# Mutating a minibinder against bacterial dihydrofolate reductase

The target is a bacterial dihydrofolate reductase, the enzyme that reduces dihydrofolate to tetrahydrofolate. The site is a patch of loops and short helical stretches, offering exposed backbone, hydrophobic side chains and several positive charges.

Target sequence: MTERPKITMIAAMDRQRVIGNGAAIPWRLKTDHARFKALTLGKPVVMGRKTVEAIGRALPGRHNIIMTHRPDYTFPNCTIVHSATAALEAAGDVPEIMICGGGVIYELFLPLADQLILTHVEAEVAGDAHFPALTPGQWCEIWRENYEADADNEYNFSIVAYERC

Starting binder, 82 residues: MKEKIREFGRRLREYYETGKLSEEEKEELRQLAEEIFGISEYFHSYAPYIMDMSDEEALEYLEENRNRRAEERGRPPVDLNQ

Backbone model:
């Protein structure tokens, strides 16, 4: 039997793990946005209803899978599902599936995830959505890239990849 | 309404390109976002998506989002967690 797809969670968060308020990303980080696009392009992306509505469109060049409890929900150019199992089935037989938030979606997929790609923003912002706390020792850093604030990026940040260890 | 949406898109592009807004400019943009979309916080979340659009594509995208948000305000609360 083929191996199951790699499940990668991708998120950006402040010092308190605030990821935003489903409606908006609270910072301007052009470099981080470009990395998000590069890492997700051509892959299935799973997100919650509030996340796709905050973006305001299906992400181009990606299979957009939206999880919601609303039974008759539709969104243009998106596949709508109602469970984590259905999301994985909709993604199909692919090498990698990207989990793109929000907080409820991250919580559902964290037990299943193989890899995390997390942007740690040196900020403290207001927000009511959080990335789940990680168990110490369960996740090992694979690589990191550090960035300083500049004309394109409002804050210092690091992009860090982790795998379960 | 179209003209407000065009102005919002123009200002949002400028903000995303430059990273600079005075406090007065921030307040004006927030007021436009509230008038157009019914939100007053985190108005800049559309910015990365309009940067690769023509002016007319950006208008259409923002109009669609205005209409979607207006429709949501008229819905009964059915999905409290999403």
């Amino acid at each position: 039997m083929t191996e199951r797809p790699k499940i990668t969670m991708i998120a950006a968060m402040d010092r308190q793990r605030v990821i935003g308020n489903g409606a908006a990303i609270p910072w301007r980080l052009k470099t981080d946005h470009a990395r998000f696009k590069a890492l997700t392009l051509g892959k299935p992306v799973v997100m919650g209803r509030k996340t796709v509505e905050a973006i305001g469109r299906a992400l181009p060049g990606r299979h957009n899978i939206i999880m919601t409890h609303r039974p008759d929900y539709t969104f243009p150019n998106c596949t709508i599902v109602h469970s984590a199992t259905a999301a994985l089935e909709a993604a199909g037989d692919v090498p990698e599936i990207m989990i793109c938030g929000g907080g409820v979606i991250y919580e559902l997929f964290l037990p299943l995830a193989d890899q995390l790609i997390l942007t740690h923003v040196e900020a403290e912002v207001a927000g009511d959505a959080h990335f789940p706390a990680l168990t110490p020792g369960q996740w090992c850093e694979i690589w990191r890239e550090n960035y300083e604030a500049d004309a394109d990026n409002e804050y210092n940040f690091s992009i860090v990849a982790y795998e379960r260890c | 309404m179209k003209e407000k949406i065009r102005e919002f898109g123009r200002r949002l592009r400028e903000y995303y390109e430059t990273g600079k807004l005075s406090e007065e400019e921030k307040e004006e943009l927030r007021q436009l976002a509230e008038e157009i979309f019914g939100i007053s916080e985190y108005f800049h979340s559309y910015a990365p998506y309009i940067m690769d659009m023509s002016d007319e594509e950006a208008l259409e995208y923002l109009e669609e989002n205005r209409n979607r948000r207006a429709e949501e305000r008229g819905r009964p609360p059915v999905d409290l967690n999403q």

All structures and binding effects here come from computer modelling, and none is measured.

At the start, the binder's first helix lies against target R28 and K30, and the loop carrying binder Y42, H44 and S45 runs along target A23 to P26. The binder's third helix meets target H33 and I55, and its fourth reaches target G56, R57 and R70.

## Y42->I/N65->L

Does Y42->I/N65->L damage binding? It does; predicted binding suffers badly. Binder Y42 packs on target N21, A24 and P26 and hydrogen-bonds to the backbone of target A126, while binder N65 bonds to the backbone of target G56. Neither aliphatic replacement has a polar side chain to do this, and the variant finds no reliable placement.

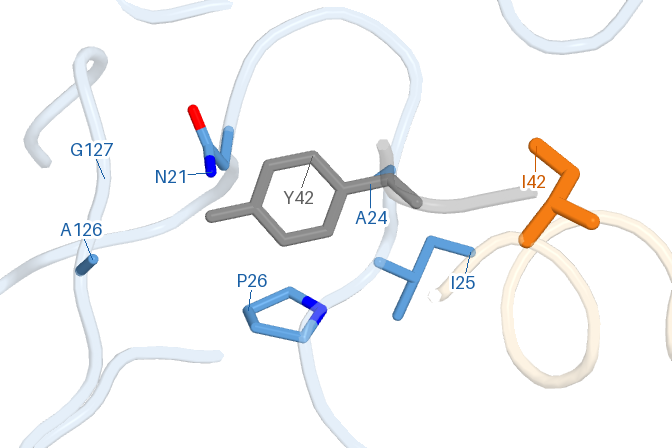
Y42->I near target N21, A24, P26 and A126, with the old side chain gray, the new one orange and target residues blue. These views use one predicted model apiece and draw its polar contacts as dashes; the text counts only contacts that most of the models share.

## E17->D/P48->R

Would ordering E17->D/P48->R give us a better binder? No, a worse one is predicted. Aspartate keeps the salt bridge to target K30, and arginine adds target I25 to proline's packing on target H33. Binder H44, however, loses its hydrogen bond to the I25 backbone, so the longer side chain may disturb the neighbouring loop.

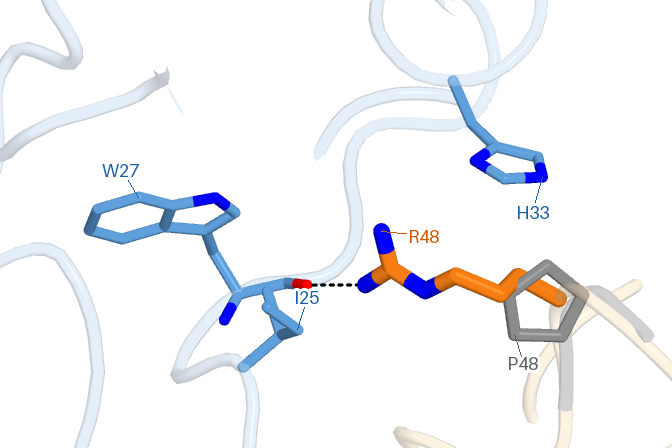
P48->R beside target I25, W27 and H33.

## Y16->D/D52->S

How would a binder carrying Y16->D/D52->S fare against the running best? Likely far worse. Binder Y16 packs on target R28 and K30, whereas binder D52 only grazes target K37. No dependable pose emerges, and the missing ring is the more plausible cause.

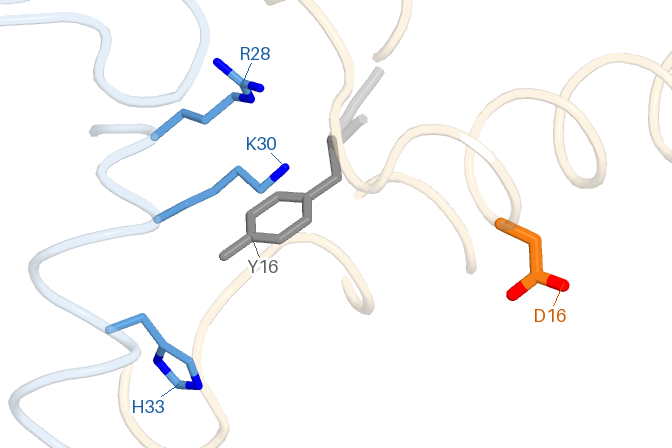
Y16->D, laid onto the earlier design's pose, near target R28, K30 and H33.

## Y16->W/E64->D

Is complex formation favoured or disfavoured by Y16->W/E64->D? Favoured, in the prediction. Tryptophan keeps tyrosine's backbone hydrogen bond to target R28 and its packing on R28 and K30, and also reaches target H33. Binder Y49 gains packing on target L59. Binder position 64 has no lasting contact either way, so the larger ring probably helps, though it is not tested alone. Both mutations enter the running best.

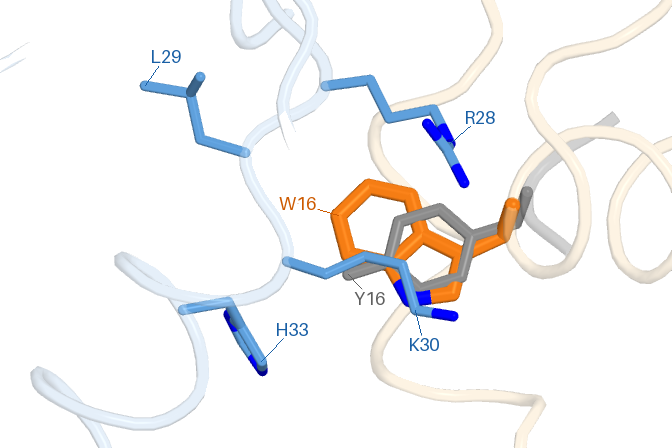
Y16->W among target R28, L29, K30 and H33.

## E17->K/E41->D

Does the E17->K/E41->D variant hold onto the target as well as before? No, it is predicted to hold less well. Lysine keeps the backbone hydrogen bond to target R28 but gives up glutamate's backbone bond and salt bridge to target K30. Binder position 41 is marginal with either acid. The lost bonds may matter, but this pair cannot settle that.

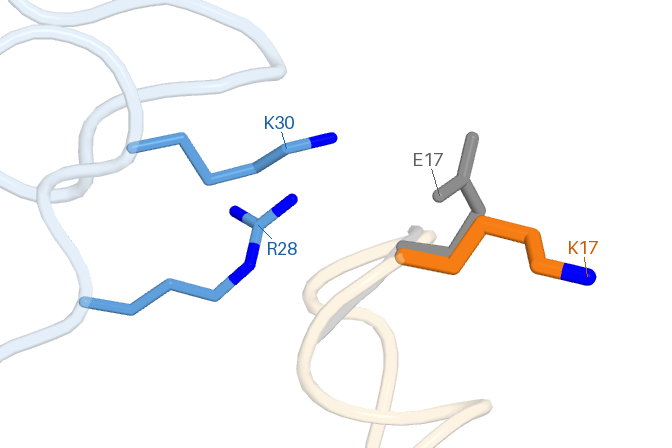
E17->K beside target R28 and K30.

## G19->Y/Y61->Q

Does G19->Y/Y61->Q harm binding? It does; modelled binding suffers. The new tyrosine packs on target R28 and hydrogen-bonds to target E154, but binder Y15 loses its hold on R28, perhaps through competition. At binder position 61, glutamine trades a hydrogen bond to the target I55 backbone for one to G56, and no longer packs on G56.

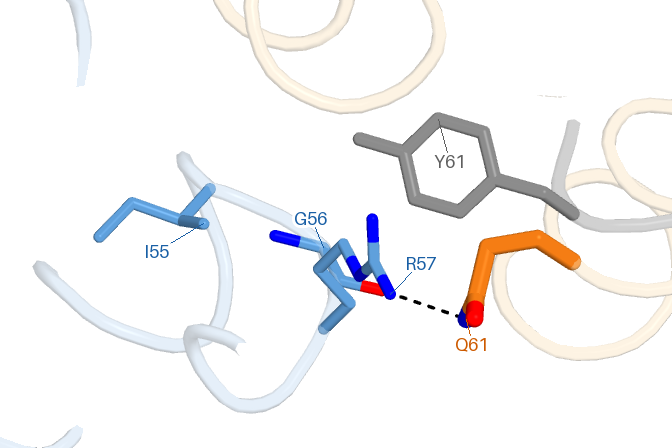
Y61->Q against target I55, G56 and R57.

## Y42->Q/N81->F

Would Y42->Q/N81->F be a better binder to order? No, it is expected to be worse. Binder Y42 packs on target A24 and P26, while glutamine packs only on target A23. Binder position 81 makes no consistent contact before or after, which points toward the loss of tyrosine.

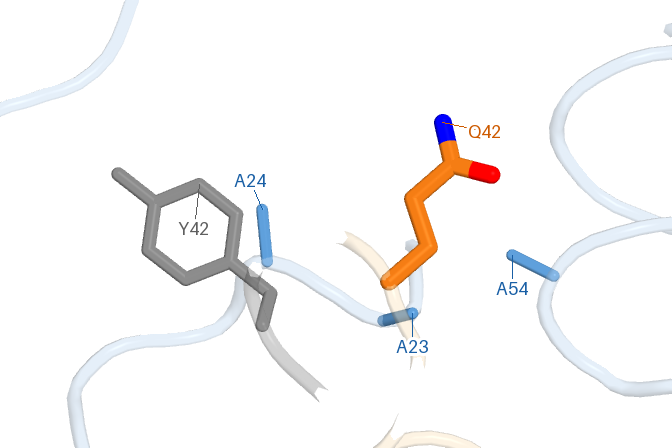
Y42->Q, with the old binder laid onto the new pose, near target A23, A24 and A54.

## Y42->F/Y61->H

With Y42->F/Y61->H, how would the binder compare with the running best? Likely far worse. Phenylalanine merely brushes target A24, losing tyrosine's packing there and on target P26. Histidine still packs on target R57 but loses G56 and the hydrogen bond to the I55 backbone. Both replacements are aromatic, so a ring alone seems insufficient in at least one position.

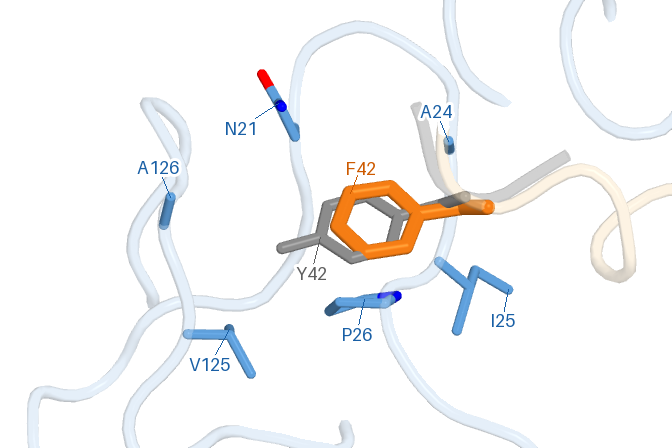
Y42->F near target N21, A24, I25 and P26.

## Y15->E/P48->V

Does Y15->E/P48->V favour or disfavour the complex? It is computed to disfavour it strongly. Glutamate keeps the backbone hydrogen bond to target R28 but loses tyrosine's packing on it, and forms no salt bridge despite the opposite charge. Valine packs on target I25 as well as H33, yet binder Y49 leaves H33 and binder N65 leaves target G56.

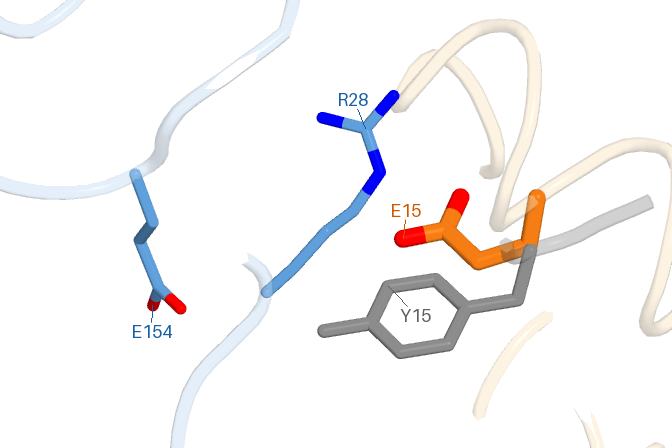
Y15->E beside target R28 and E154.

## P48->Q/E72->M

Does the P48->Q/E72->M variant keep its grip? No, its predicted hold is much weaker. Glutamine adds hydrogen bonding to the packing on target H33. Methionine removes a repulsion from target E53, but also the salt bridge to target R70, and binder Y49 slips off target L59. That bridge, or proline's rigidity, may be worth more than the new bonds.

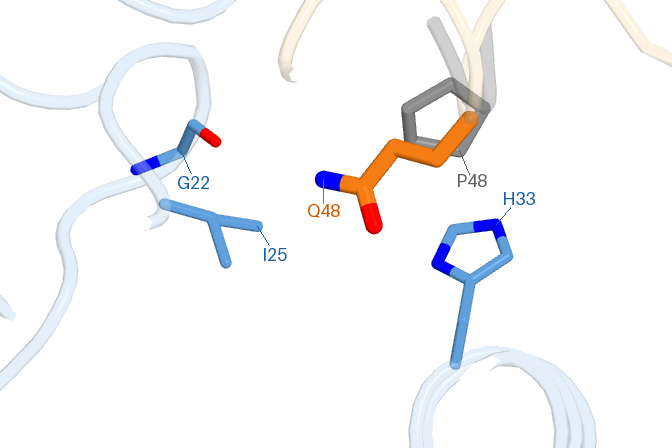
P48->Q near target G22, I25 and H33.

## Y15->L/Y49->F

Is binding damaged by Y15->L/Y49->F? It is; predicted binding falls. Phenylalanine preserves the packing on target H33, I55 and L59. Leucine, like glutamate earlier, keeps the backbone hydrogen bond to target R28 without packing on it. A flat ring probably suits that arginine better, although the hydroxyl of binder Y49 could also matter.

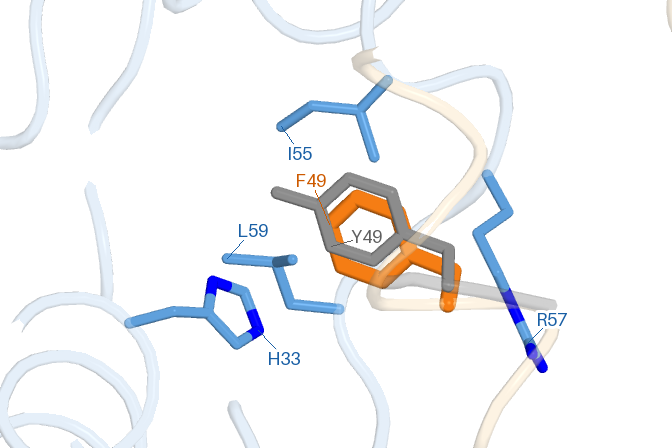
Y49->F among target H33, I55, R57 and L59.

## E17->K/Y46->I

Would ordering E17->K/Y46->I improve on our binder? Yes, a better binder is predicted. Lysine again gives up the bonds to target K30, and isoleucine only skims target A54 and I55, where tyrosine packed on I55. Binder W16 also leaves target H33, and binder N65 loses its bond to target G56.

The gains lie nearby: binder Y42 hydrogen-bonds to the target A54 backbone, and binder H44 packs on target I25 and R28. Since E17->K loses with its earlier partner, the likelier explanation is that a smaller residue at binder position 46 lets the loop settle. Both mutations join the running best.

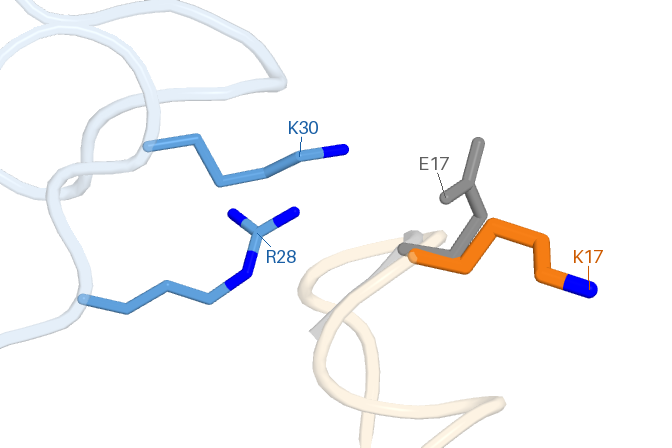
E17->K next to target R28 and K30.

## Y42->S/R69->K

How would Y42->S/R69->K fare against this running best? Likely far worse. Binder Y42 now packs on target A23 and A54 and bonds to the A54 backbone, while serine manages only a bond to the A23 backbone. Lysine keeps arginine's bond to the target E53 backbone, but binder H44 loses its bond to target W27. Serine may be too small to brace the loop.

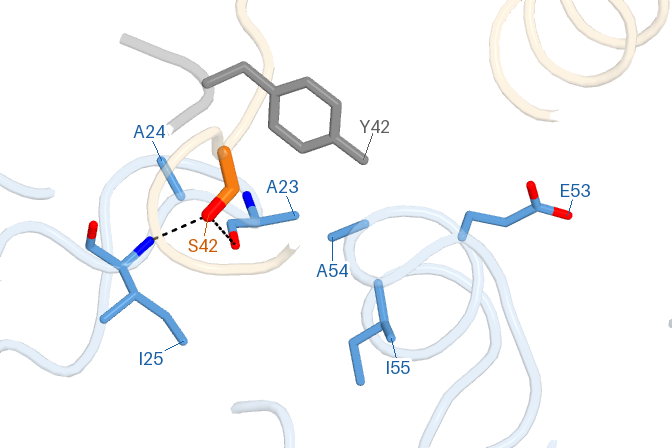
Y42->S near target A23, A24 and A54.

## K17->L/E72->R

Is the complex favoured or disfavoured by K17->L/E72->R? Strongly disfavoured, as modelled. Leucine shifts a backbone hydrogen bond from target R28 to K30. Binder E72 forms salt bridges with target R49 and R70, whereas arginine pairs with target E53 but faces those positive charges. Binder R69 and R75 lose contacts too, suggesting that this spot prefers an acid.

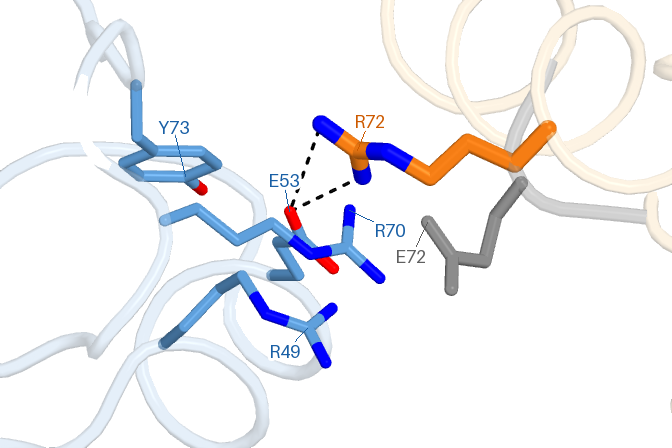
E72->R among target R49, E53 and R70.

## R69->I/Q82->L

Does R69->I/Q82->L hold the target as well as the running best does? No, it is expected to hold far less well. Binder R69 hydrogen-bonds to the target E53 backbone, and binder Q82 bonds to and packs on target H69. Hydrophobic side chains cannot supply those bonds, and the modelled placement becomes uncertain.

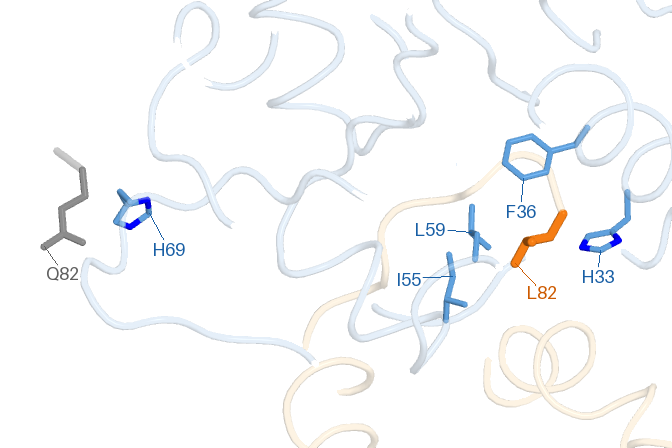
Q82->L, laid onto the earlier design's pose, with target H33, F36, I55, L59 and H69.

## P48->V/E72->V

Does P48->V/E72->V hurt binding? It does, severely, in the prediction. The mutations remove the proline that rests on target H33 and the acid that pairs with target R49 and R70. Valine is also a poor helix former, and both positions are helical. With no trustworthy pose, these explanations remain tentative.

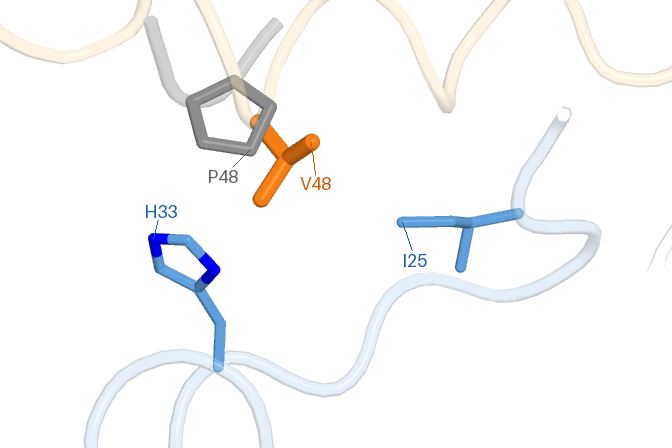
P48->V beside target I25 and H33.

## H44->L/S45->F

Would H44->L/S45->F be an upgrade worth ordering? No, a much worse binder is predicted. Binder H44 hydrogen-bonds to the backbone of target I25 and W27, and binder S45 to that of target A23 and I25. Leucine instead packs on target P26, and phenylalanine spreads over target A23 to I25, A54 and I55. Broad packing apparently cannot replace polar partners for this exposed backbone.

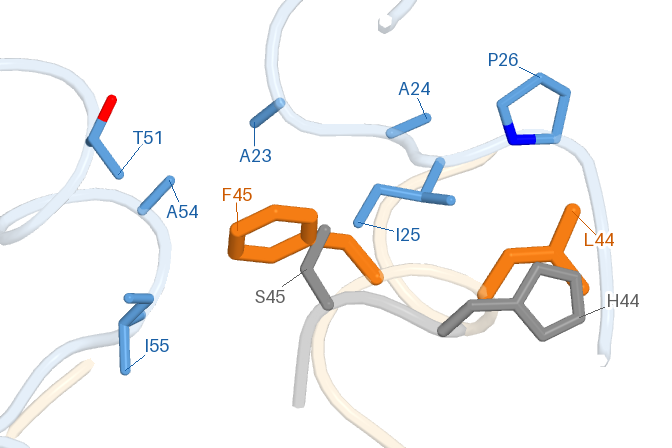
H44->L/S45->F near target A23 to P26, A54 and I55.

## W16->Q/Q82->T

Were the binder to carry W16->Q/Q82->T, how would it fare? Likely far worse than the running best. Glutamine loses tryptophan's packing on target R28 and K30, and its backbone hydrogen bond moves from R28 to K30. Threonine leaves target H69 for K50. Binder K17 and H44 lose hydrogen bonds too, consistent with the ring anchoring its neighbours.

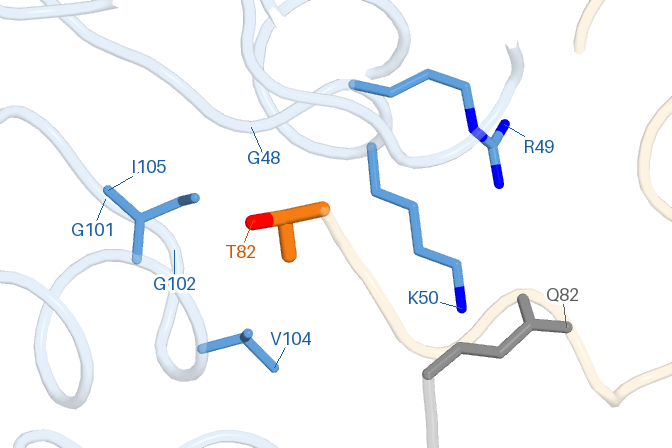
Q82->T, with the old binder laid onto the new pose, near target G48, R49 and K50.

## What this target wants from a binder

The overall best carries Y16->W/E17->K/Y46->I/E64->D. It is predicted to bind far better than the starting design, with a confidently modelled interface.

Final binder: MKEKIREFGRRLREYWKTGKLSEEEKEELRQLAEEIFGISEYFHSIAPYIMDMSDEEALEYLEDNRNRRAEERGRPPVDLNQ

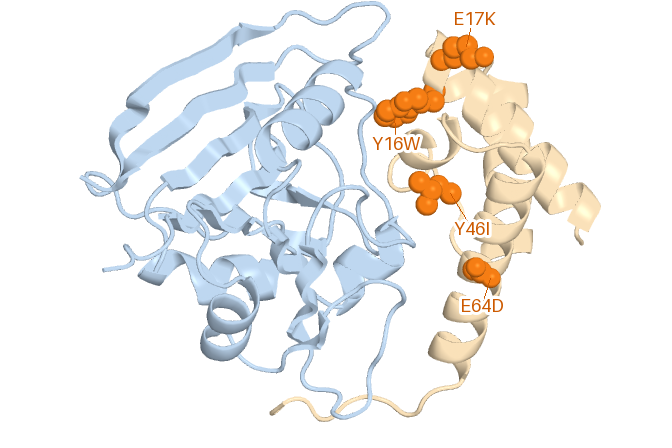
The final complex, with the target pale blue, the binder pale orange and the side chains that differ from the start as orange spheres.

Because the mutations come in pairs, each preference is an inference. The predictions favour aromatic rings against target R28 and K30, with tyrosine at binder position 15 and tryptophan at 16. The target K30 salt bridge appears dispensable. In the binder's central loop, they favour Y42, the hydrogen-bonding H44 and S45 along the target backbone, and probably isoleucine over tyrosine at 46.

Further along the binder, they favour P48 on target H33, Y49 across target H33, I55, R57 and L59, and Y61 along target I55 to R57. They also favour an acid at binder position 72 facing target R49 and R70, with polar R69 and Q82 reaching target E53 and H69.

The changes they suggest avoiding are replacing these rings or the proline, swapping backbone-binding polar groups for hydrophobic ones, and neutralising or reversing the charge of binder E72. A new contact seems to count for little when it unsettles the ones around it.